An aspartate stands out among the mostly hydrophobic strand residues of this site on a putative phosphoribosyltransferase from Cyanophyceae. The binder is a 90-residue miniprotein. Structures and changes in binding alike come from a computational model that judges predicted interfaces, and nothing here is measured.

Target: MTKTRFRNRSEAGKLLASQLTQYANRPDVLVLGIPRGGVPVAAEVAAALNAPLDVCLVRKLGVPGHSELAMGAVAAGGFEVLNEELIDWMRISGHTIAEVADLELQELQHHDRIYRGENRR

Starting binder: MKKKFSKKELAKLVKKYFPKIKEPIFAGPKSGDPEKFIEALKNFDDEDYEFEISADMKLAIEAALKALAKKHGGDLDKPHIIIFIDDDDQ

Predicted starting complex, target first:
């Protein structure tokens, strides 16, 4: 991550928080950061609003042989979403989906343990 | 491949998993670009404002929302979720 991109996200978060002061110190607000680039912005906003922050690790489920295409995504805890239209159109088998999902979930669970162990704050 | 998704379309996705939430707020500067961030702020209330996000990021957002709904027991009473994405970290 370059210094400019990180600093710009922090500045963006502070500027955005200044436009969201109506949500400051309210018990009815949750801030969600989508990894990876959204997390620094969300952290700045959550801090400025005194609101809880949640971050959920996710990985894409790539189509074998066409890694630029995603047939779905999986989140920590094993929660998956499938692009059913693409799967049907490409006739991707349930076995293939399960194999890719299992591999990506294993990677997600490994990184989630590292993330939670280092960032339990 | 990036596609345009309106705030309205993304809000429907949030309500799919949090049906009690009233006004999801969706903000996502791209790559920390100050000009695009300022543009998003100026269009904060515009339901037809469109984000350029990848199909991968949309799927990731939905998977994250699904996990978050489970974590909060599917009964989150918070009227506002403020969601930040940045699709250029790849």
């Amino acid at each position: 991550m370059t210094k400019t991109r990180f600093r710009n996200r922090s500045e963006a978060g502070k500027l955005l928080a200044s436009q969201l002061t109506q949500y400051a110190n309210r018990p009815d607000v949750l801030v969600l950061g989508i990894p990876r680039g959204g997390v620094p912005v969300a952290a700045e906003v959550a801090a400025a609003l005194n609101a809880p922050l949640d971050v959920c690790l996710v990985r894409k489920l790539g189509v074998p042989g066409h890694s630029e295409l995603a047939m779905g995504a999986v989140a920590a805890g094993g929660f998956e979403v499938l692009n059913e239209e693409l799967i049907d159109w490409m006739r991707i088998s349930g076995h293939t989906i399960a194999e890719v999902a299992d591999l990506e979930l294993q990677e997600l669970q490994h990184h989630d343990r590292i993330y939670r162990g280092e960032n339990r704050r | 491949m990036k596609k345009k998704f309106s705030k309205k379309e993304l809000a429907k996705l949030v309500k799919k998993y949090f049906p009690k939430i009233k006004e999801p707020i969706f903000a996502g500067p791209k790559s920390g670009d100050p000009e695009k961030f300022i543009e998003a702020l100026k269009n904060f209330d515009d339901e037809d404002y469109e984000f350029e996000i990848s199909a991968d990021m949309k799927l990731a957002i939905e998977a994250a929302l699904k996990a978050l709904a489970k974590k909060h027991g599917g009964d989150l009473d918070k009227p506002h979720i403020i969601i930040f994405i940045d699709d250029d970290d790849q």

At the start, the binder's fourth strand pairs with the target strand running from Leu30 to Ile34. Its second helix lies against target Leu15 and Leu16, and its third runs past that aspartate, Asp54, and across Cys56 and Phe79. Each candidate is built on the template, the best design so far, and compared with it.

A60K/H72Y yields a binder predicted to grip the target more firmly, and it becomes the template. On the third helix, Lys60 keeps the alanine's contact with target Val58 and also reaches the target's own Lys60. His72 only grazes target Leu30 and Asp54, whereas Tyr72 rests on the leucine and hydrogen bonds to the aspartate. A ring tipped with a hydroxyl suits that mixed pair, though either change could supply the gain.

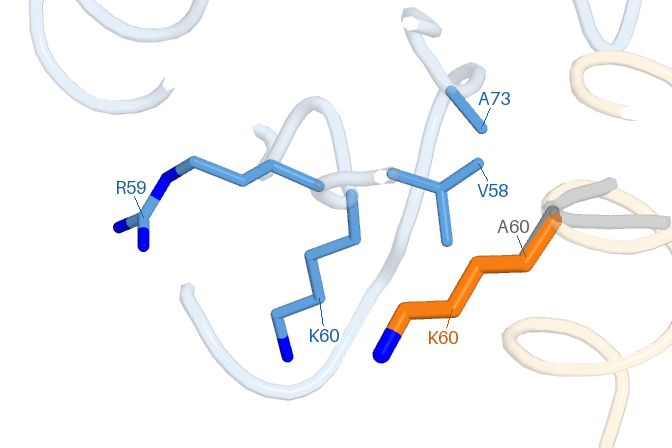
A60K, with the old side chain gray, the new one orange, and target Val58, Arg59, Lys60 and Ala73 blue. Each close-up shows one of several predicted models, with close polar atoms joined by dashes; only those that persist from model to model count as bonds in the text.

P79F matches the template in the model and is set aside. In the loop before the fourth strand, the proline touches target Asp28, and the phenylalanine adds Pro27 and Val29. Covering more of this target loop apparently earns little.

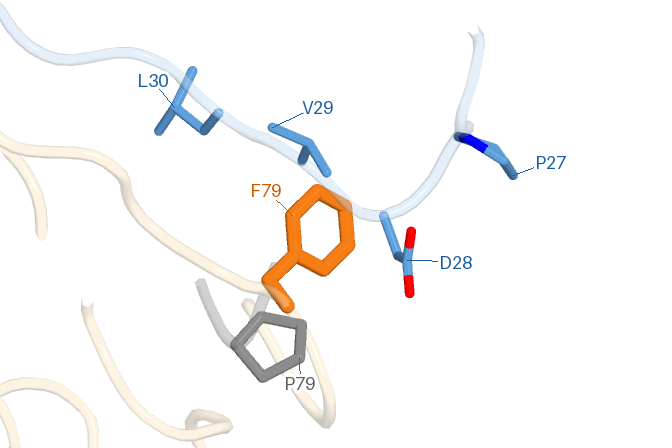
P79F beside target Pro27, Asp28, Val29 and Leu30.

For F84L the computed verdict is neutral, so Phe84 stays. The smaller leucine gives up target Val31, Gly38 and Val45 but keeps Leu16, Val41, Ala42 and the backbone hydrogen bonds to Leu32 and Ile34. This pocket seems not to require an aromatic ring.

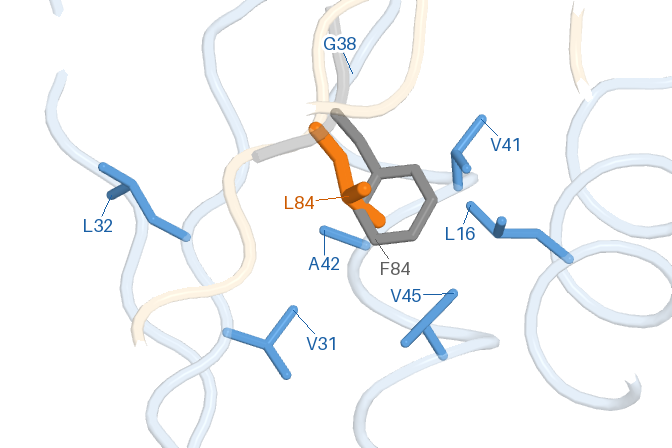
F84L among target Leu16, Val31, Val41, Ala42 and Val45.

Introducing A55E/D56A/L68R/H80F raises predicted affinity, and all four changes enter the template. On the third helix, Leu68 lies against target Leu32 and Asp54, while Arg68 forms a salt bridge with Asp54, touches Cys56 and hydrogen bonds to the Val55 backbone. A positive charge complements this acidic spot. Ala56 trades a salt bridge with target Lys60 for simple contact, and Glu55 brushes target Asn83.

The pose also shifts. Phe80 lies on target Leu30 and Leu32 without the histidine's backbone bonds to Asp28 and Leu30, and binder Ile82 loses its backbone pairing too. With so much moving, no single change can take the credit.

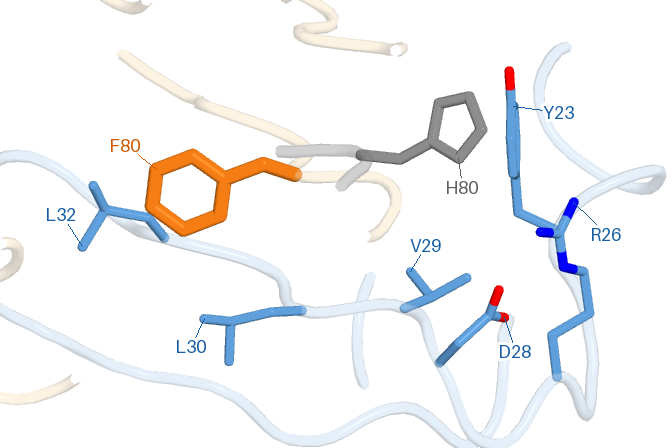
H80F near target Tyr23, Asp28, Val29, Leu30 and Leu32.

The modelled interface for R68M/Y72R/I82Y/D89L is far worse than the template's. Met68 touches target Leu32 but loses the salt bridge and backbone bond, and Arg72 keeps target Leu30 without the tyrosine's bond to Asp54. Tyr82 settles on target Leu32, which the isoleucine only skims, and neither residue at 89 makes a lasting contact. Stripping Asp54 of both partners is a plausible cause, though it is not isolated.

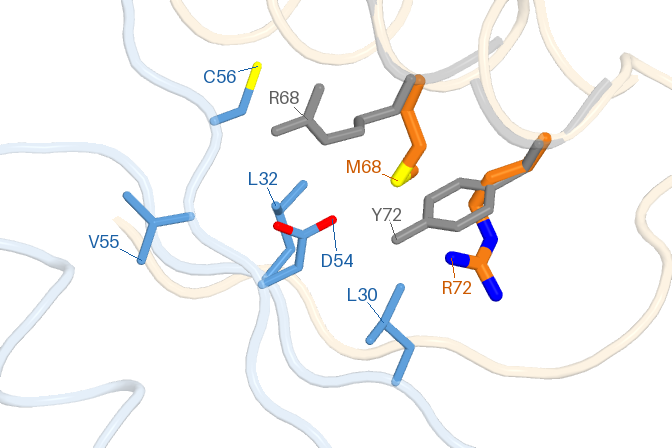
R68M/Y72R around target Leu30, Leu32, Asp54, Val55 and Cys56.

F37M/A40S/I85V gives a binder expected to hold the target more tightly, and it takes over as template. On the second helix, Phe37 contacts target Ala12, whereas the flexible Met37 reaches Leu16. Position 40 stays clear of the target. On the fourth strand, Ile85 meets target Arg9 and Gly37, and the shorter Val85 meets Gly37 and Gly38. Binder Ile82 also closes on target Leu32 and Ile34. A snugger hydrophobic fit may explain the combined gain.

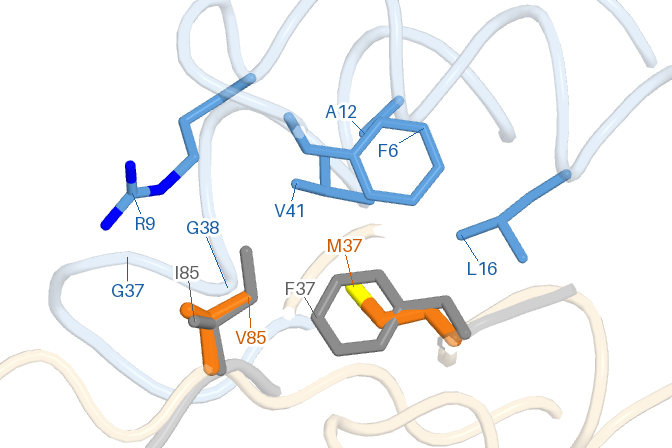
I85V and F37M with target Arg9, Ala12, Leu16, Gly37 and Gly38.

P34A/R68K/I83R underperforms the template by a wide margin in the prediction. The pose shifts, and Ala34 finds target Phe6 where the proline has no steady partner. Lys68 preserves all of the arginine's contacts. In the template, Ile83 bonds to the backbone of target Leu32 and Ile34 and sits against Val41, Ala42 and Val45, much as Phe84 does at the start, so the strand appears to have slipped by one residue along the way. Arg83 leaves that pocket, touching target Val39 and pairing with Asp54 and Cys56 instead. The cost of burying a charge makes it the leading suspect.

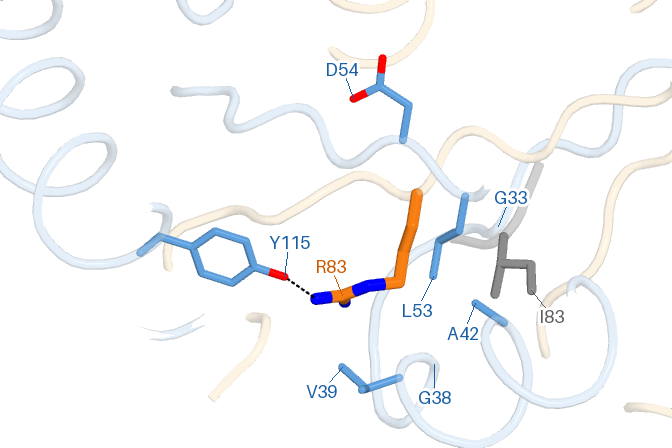
I83R, with the old binder laid onto the new pose, near target Gly38, Val39, Ala42 and Asp54.

P29S registers a computed gain and is carried forward. Neither residue at this second-strand position holds a contact with the target. Elsewhere, the backbone of binder Ser31 gains a hydrogen bond to target Arg9, binder Pro34 reaches Glu11 and binder Leu59 reaches Val81, while the two Lys60 residues part. Removing the rigid proline may let the neighbouring loop settle, an indirect effect at most.

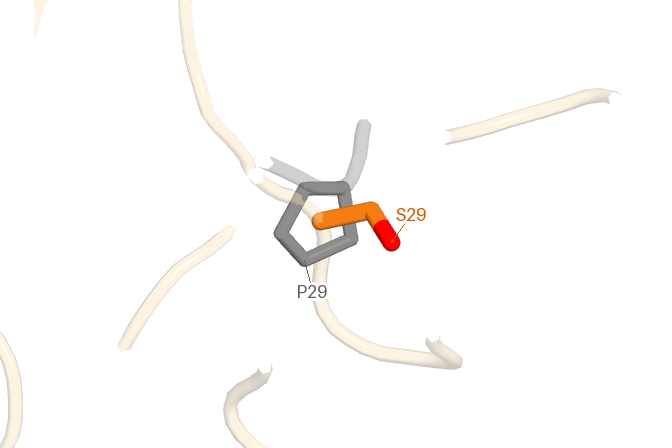
P29S, with no target residue close enough to be drawn.

Introducing Q90Y leaves predicted affinity about unchanged, so the template stands. The binder's last residue moves from target Arg59 to Arg36. Binder Asp89 gains a salt bridge with target Lys60, but contacts with target Gln19 and Val81 lapse, and the exchanges may simply cancel.

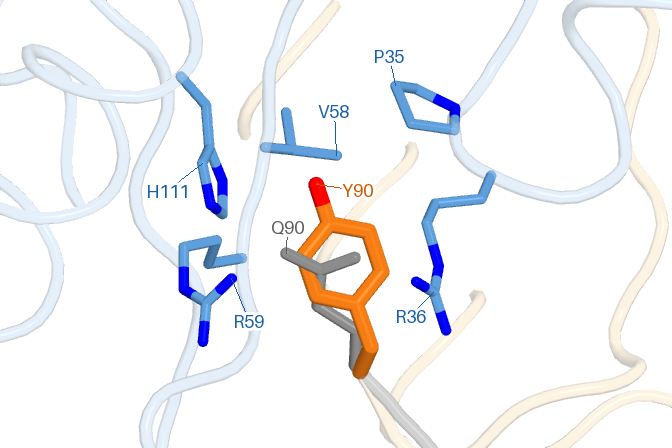
Q90Y near target Pro35, Arg36, Val58 and Arg59.

The modelled interface for K70V is likely on a par with the template's, and Lys70 remains. Both side chains lean on target Phe79 from the third helix, suggesting that this contact needs no charge. Binder Leu59 and Ala63 lose touch with target Val81 at little apparent cost.

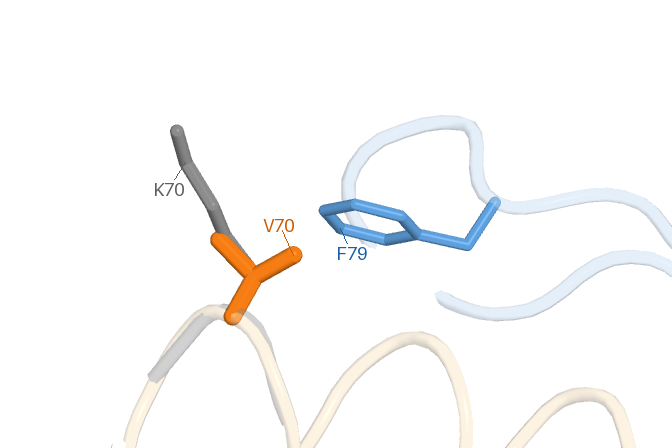
K70V next to target Phe79.

A67F/K78N/D87Y produces a binder predicted to grip less firmly. Ala67 touches only target Phe79, while Phe67 adds Cys56, Ala75 and Ala76. Asn78 keeps the lysine's contact with target Asp28 and bonds to its backbone. Tyr87, however, forfeits the aspartate's salt bridge with target Arg9, and the third helix loses two contacts with target Val81. The missing charge pair or crowding by the new ring at 67 could outweigh the additions.

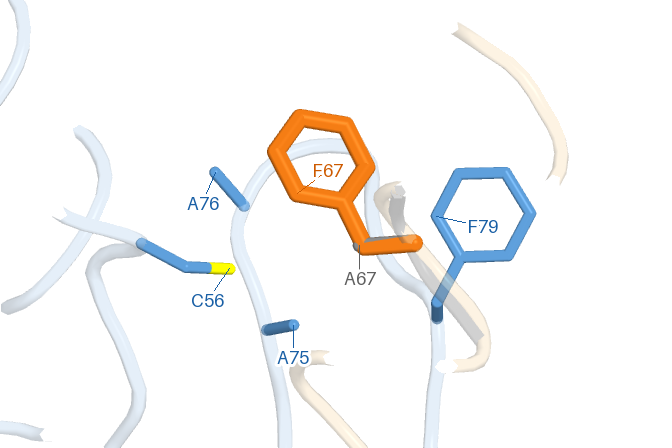
A67F among target Cys56, Ala75, Ala76 and Phe79.

I25V/A27P falls far below the template in the model, and the binder adopts a different pose. On the second strand, Ile25 and Ala27 rest on target Tyr23 and Leu16. Val25 ends up at target Leu30 and Asp54, and the new proline merely skims target Pro27 and Asp28. Proline lacks the backbone NH that strands use for pairing, so it may disturb the binder's own sheet, although the valine could contribute.

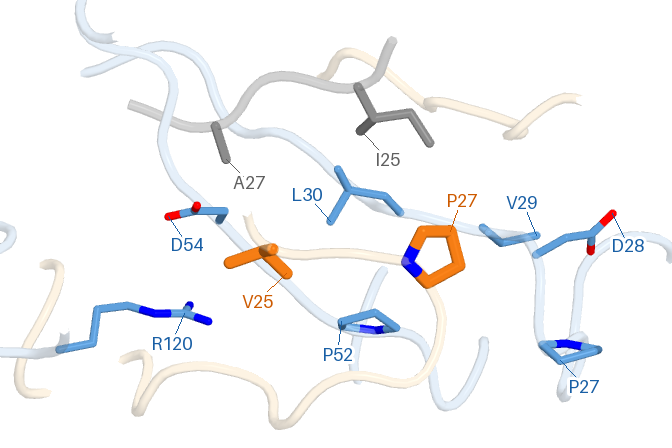
I25V/A27P, with the old binder laid onto the new pose, near target Pro27, Asp28, Leu30 and Asp54.

K78R comes out neutral in the computation and is not kept. The arginine retains the lysine's contact with target Asp28 and adds hydrogen bonds to the backbone of Pro27, Asp28 and Val29, while binder Phe80 loses target Leu32. As with P79F, more contact with this loop brings no net benefit.

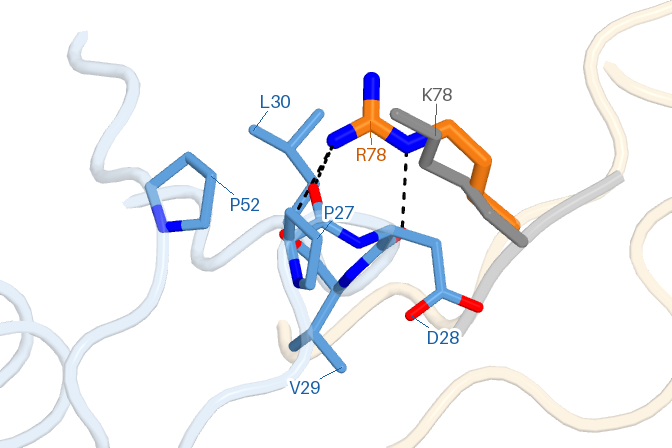
K78R beside target Pro27, Asp28, Val29 and Leu30.

With E55D/K70Y, expected affinity stays about level, and the template is unchanged. The shorter Asp55 drops the glutamate's faint contact with target Asn83. Tyr70 lies on target Phe79 just as lysine and valine do, so an aromatic partner offers no evident advantage.

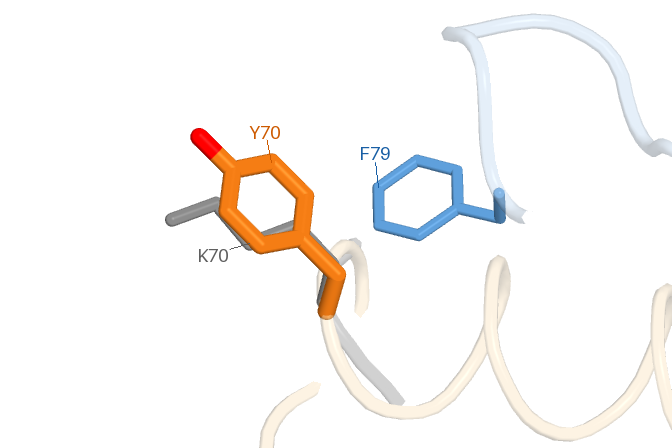
K70Y next to target Phe79.

For G32I/K42N/I81Y/F84N the predicted interface is far poorer, and the model cannot place the binder reliably. In the template, Gly32 grazes target Asn8, Arg9 and Ala12, Lys42 grazes Gln19, and Phe84 covers Ile34. Ile81 pairs with the backbone of target Leu30 and Leu32 and nestles against Tyr23, Val29 and Val31. Added bulk at 81 or 32, or polarity at 84, might each spoil the fit, but there are no dependable new contacts to decide among them.

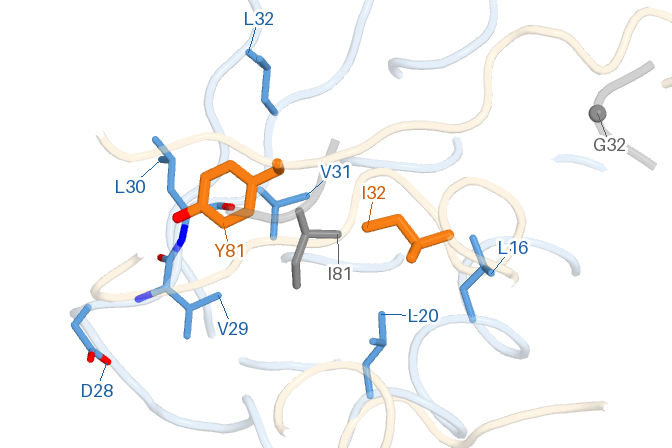
I81Y and G32I, with the variant laid onto the earlier design's pose, near target Leu16, Leu20, Val29, Leu30, Val31 and Leu32.

M1V/M37A/L65M/I81M yields a binder with a much weaker predicted grip. Met81 loses the isoleucine's packing and backbone bonds, only brushing target Leu30 and Leu32. Ala37 keeps target Leu16 but not Ala12, Val1 lets go of target Leu69, and Met65 skims target Leu32, where the leucine has no steady contact. The bond from binder Ser31 to target Arg9 also goes. Branched isoleucine favours strand geometry, so its loss may matter most, but the changes are not separated.

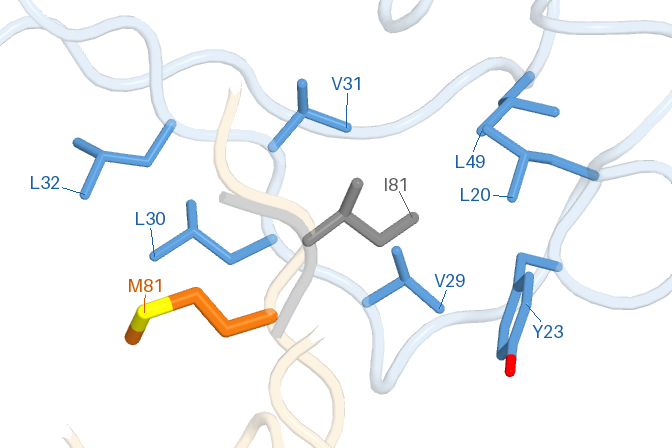
I81M near target Tyr23, Val29, Leu30, Val31 and Leu32.

M1Y/E62L underperforms the template in the model. Tyr1 has only slight contact with target Leu69, against which the methionine sits, and Leu62 touches target Val81 as the glutamate does. Binder Ile38 loses target Gln19. These small differences do not clearly explain the decline.

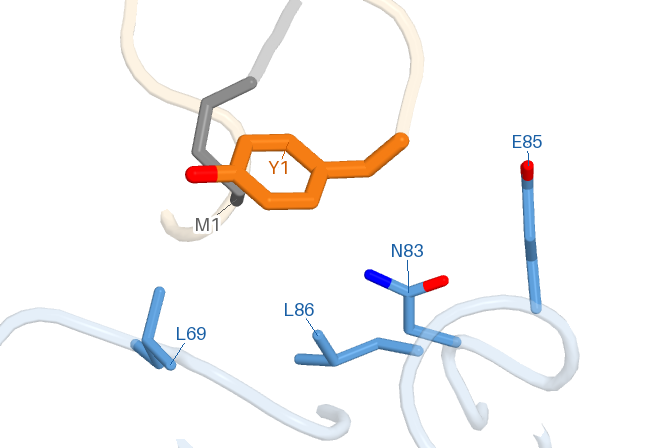
M1Y, with the old binder laid onto the new pose, near target Leu69, Asn83, Glu85 and Leu86.

The best design overall is the template carrying P29S/F37M/A40S/A55E/D56A/A60K/L68R/H72Y/H80F/I85V. It is predicted to bind far better than the start, with a confidently modelled interface.

Final binder: MKKKFSKKELAKLVKKYFPKIKEPIFAGSKSGDPEKMIESLKNFDDEDYEFEISEAMKLKIEAALKARAKKYGGDLDKPFIIIFVDDDDQ

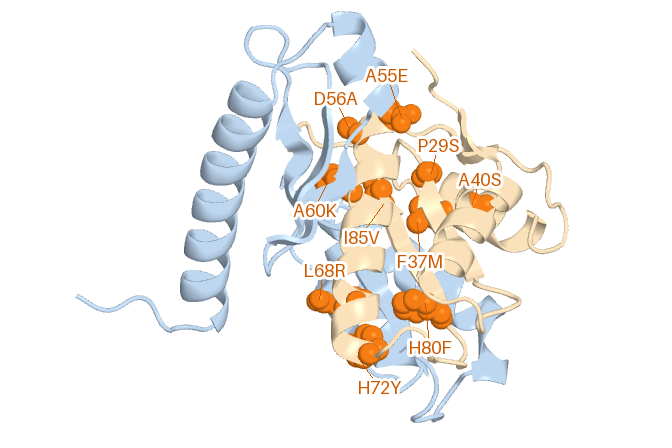
The final complex, with the target pale blue, the binder pale orange, and side chains that differ from the start as orange spheres.

The predictions favor a binder whose strand pairs with target Leu30 to Ile34, with branched hydrophobic residues at 81 and 83 facing Val31 and the pocket of Val41, Ala42 and Val45. Binder Met37, Ile38 and Leu41 supply hydrophobic cover around target Leu16. For target Asp54, they favor a positive side chain at 68 and a hydrogen-bonding tyrosine at 72, and for target Arg9, an acidic partner at 87. Small residues at 63, 64 and 67 seat the third helix, and serine does better than proline at 29.

Position 70 tolerates varied side chains, and extra contacts from 78 or 79 add little. Although the evidence comes from combined changes, the predictions argue against a charge at 83, replacing Ile81, proline at 27, and leaving target Asp54 or Arg9 without its partners.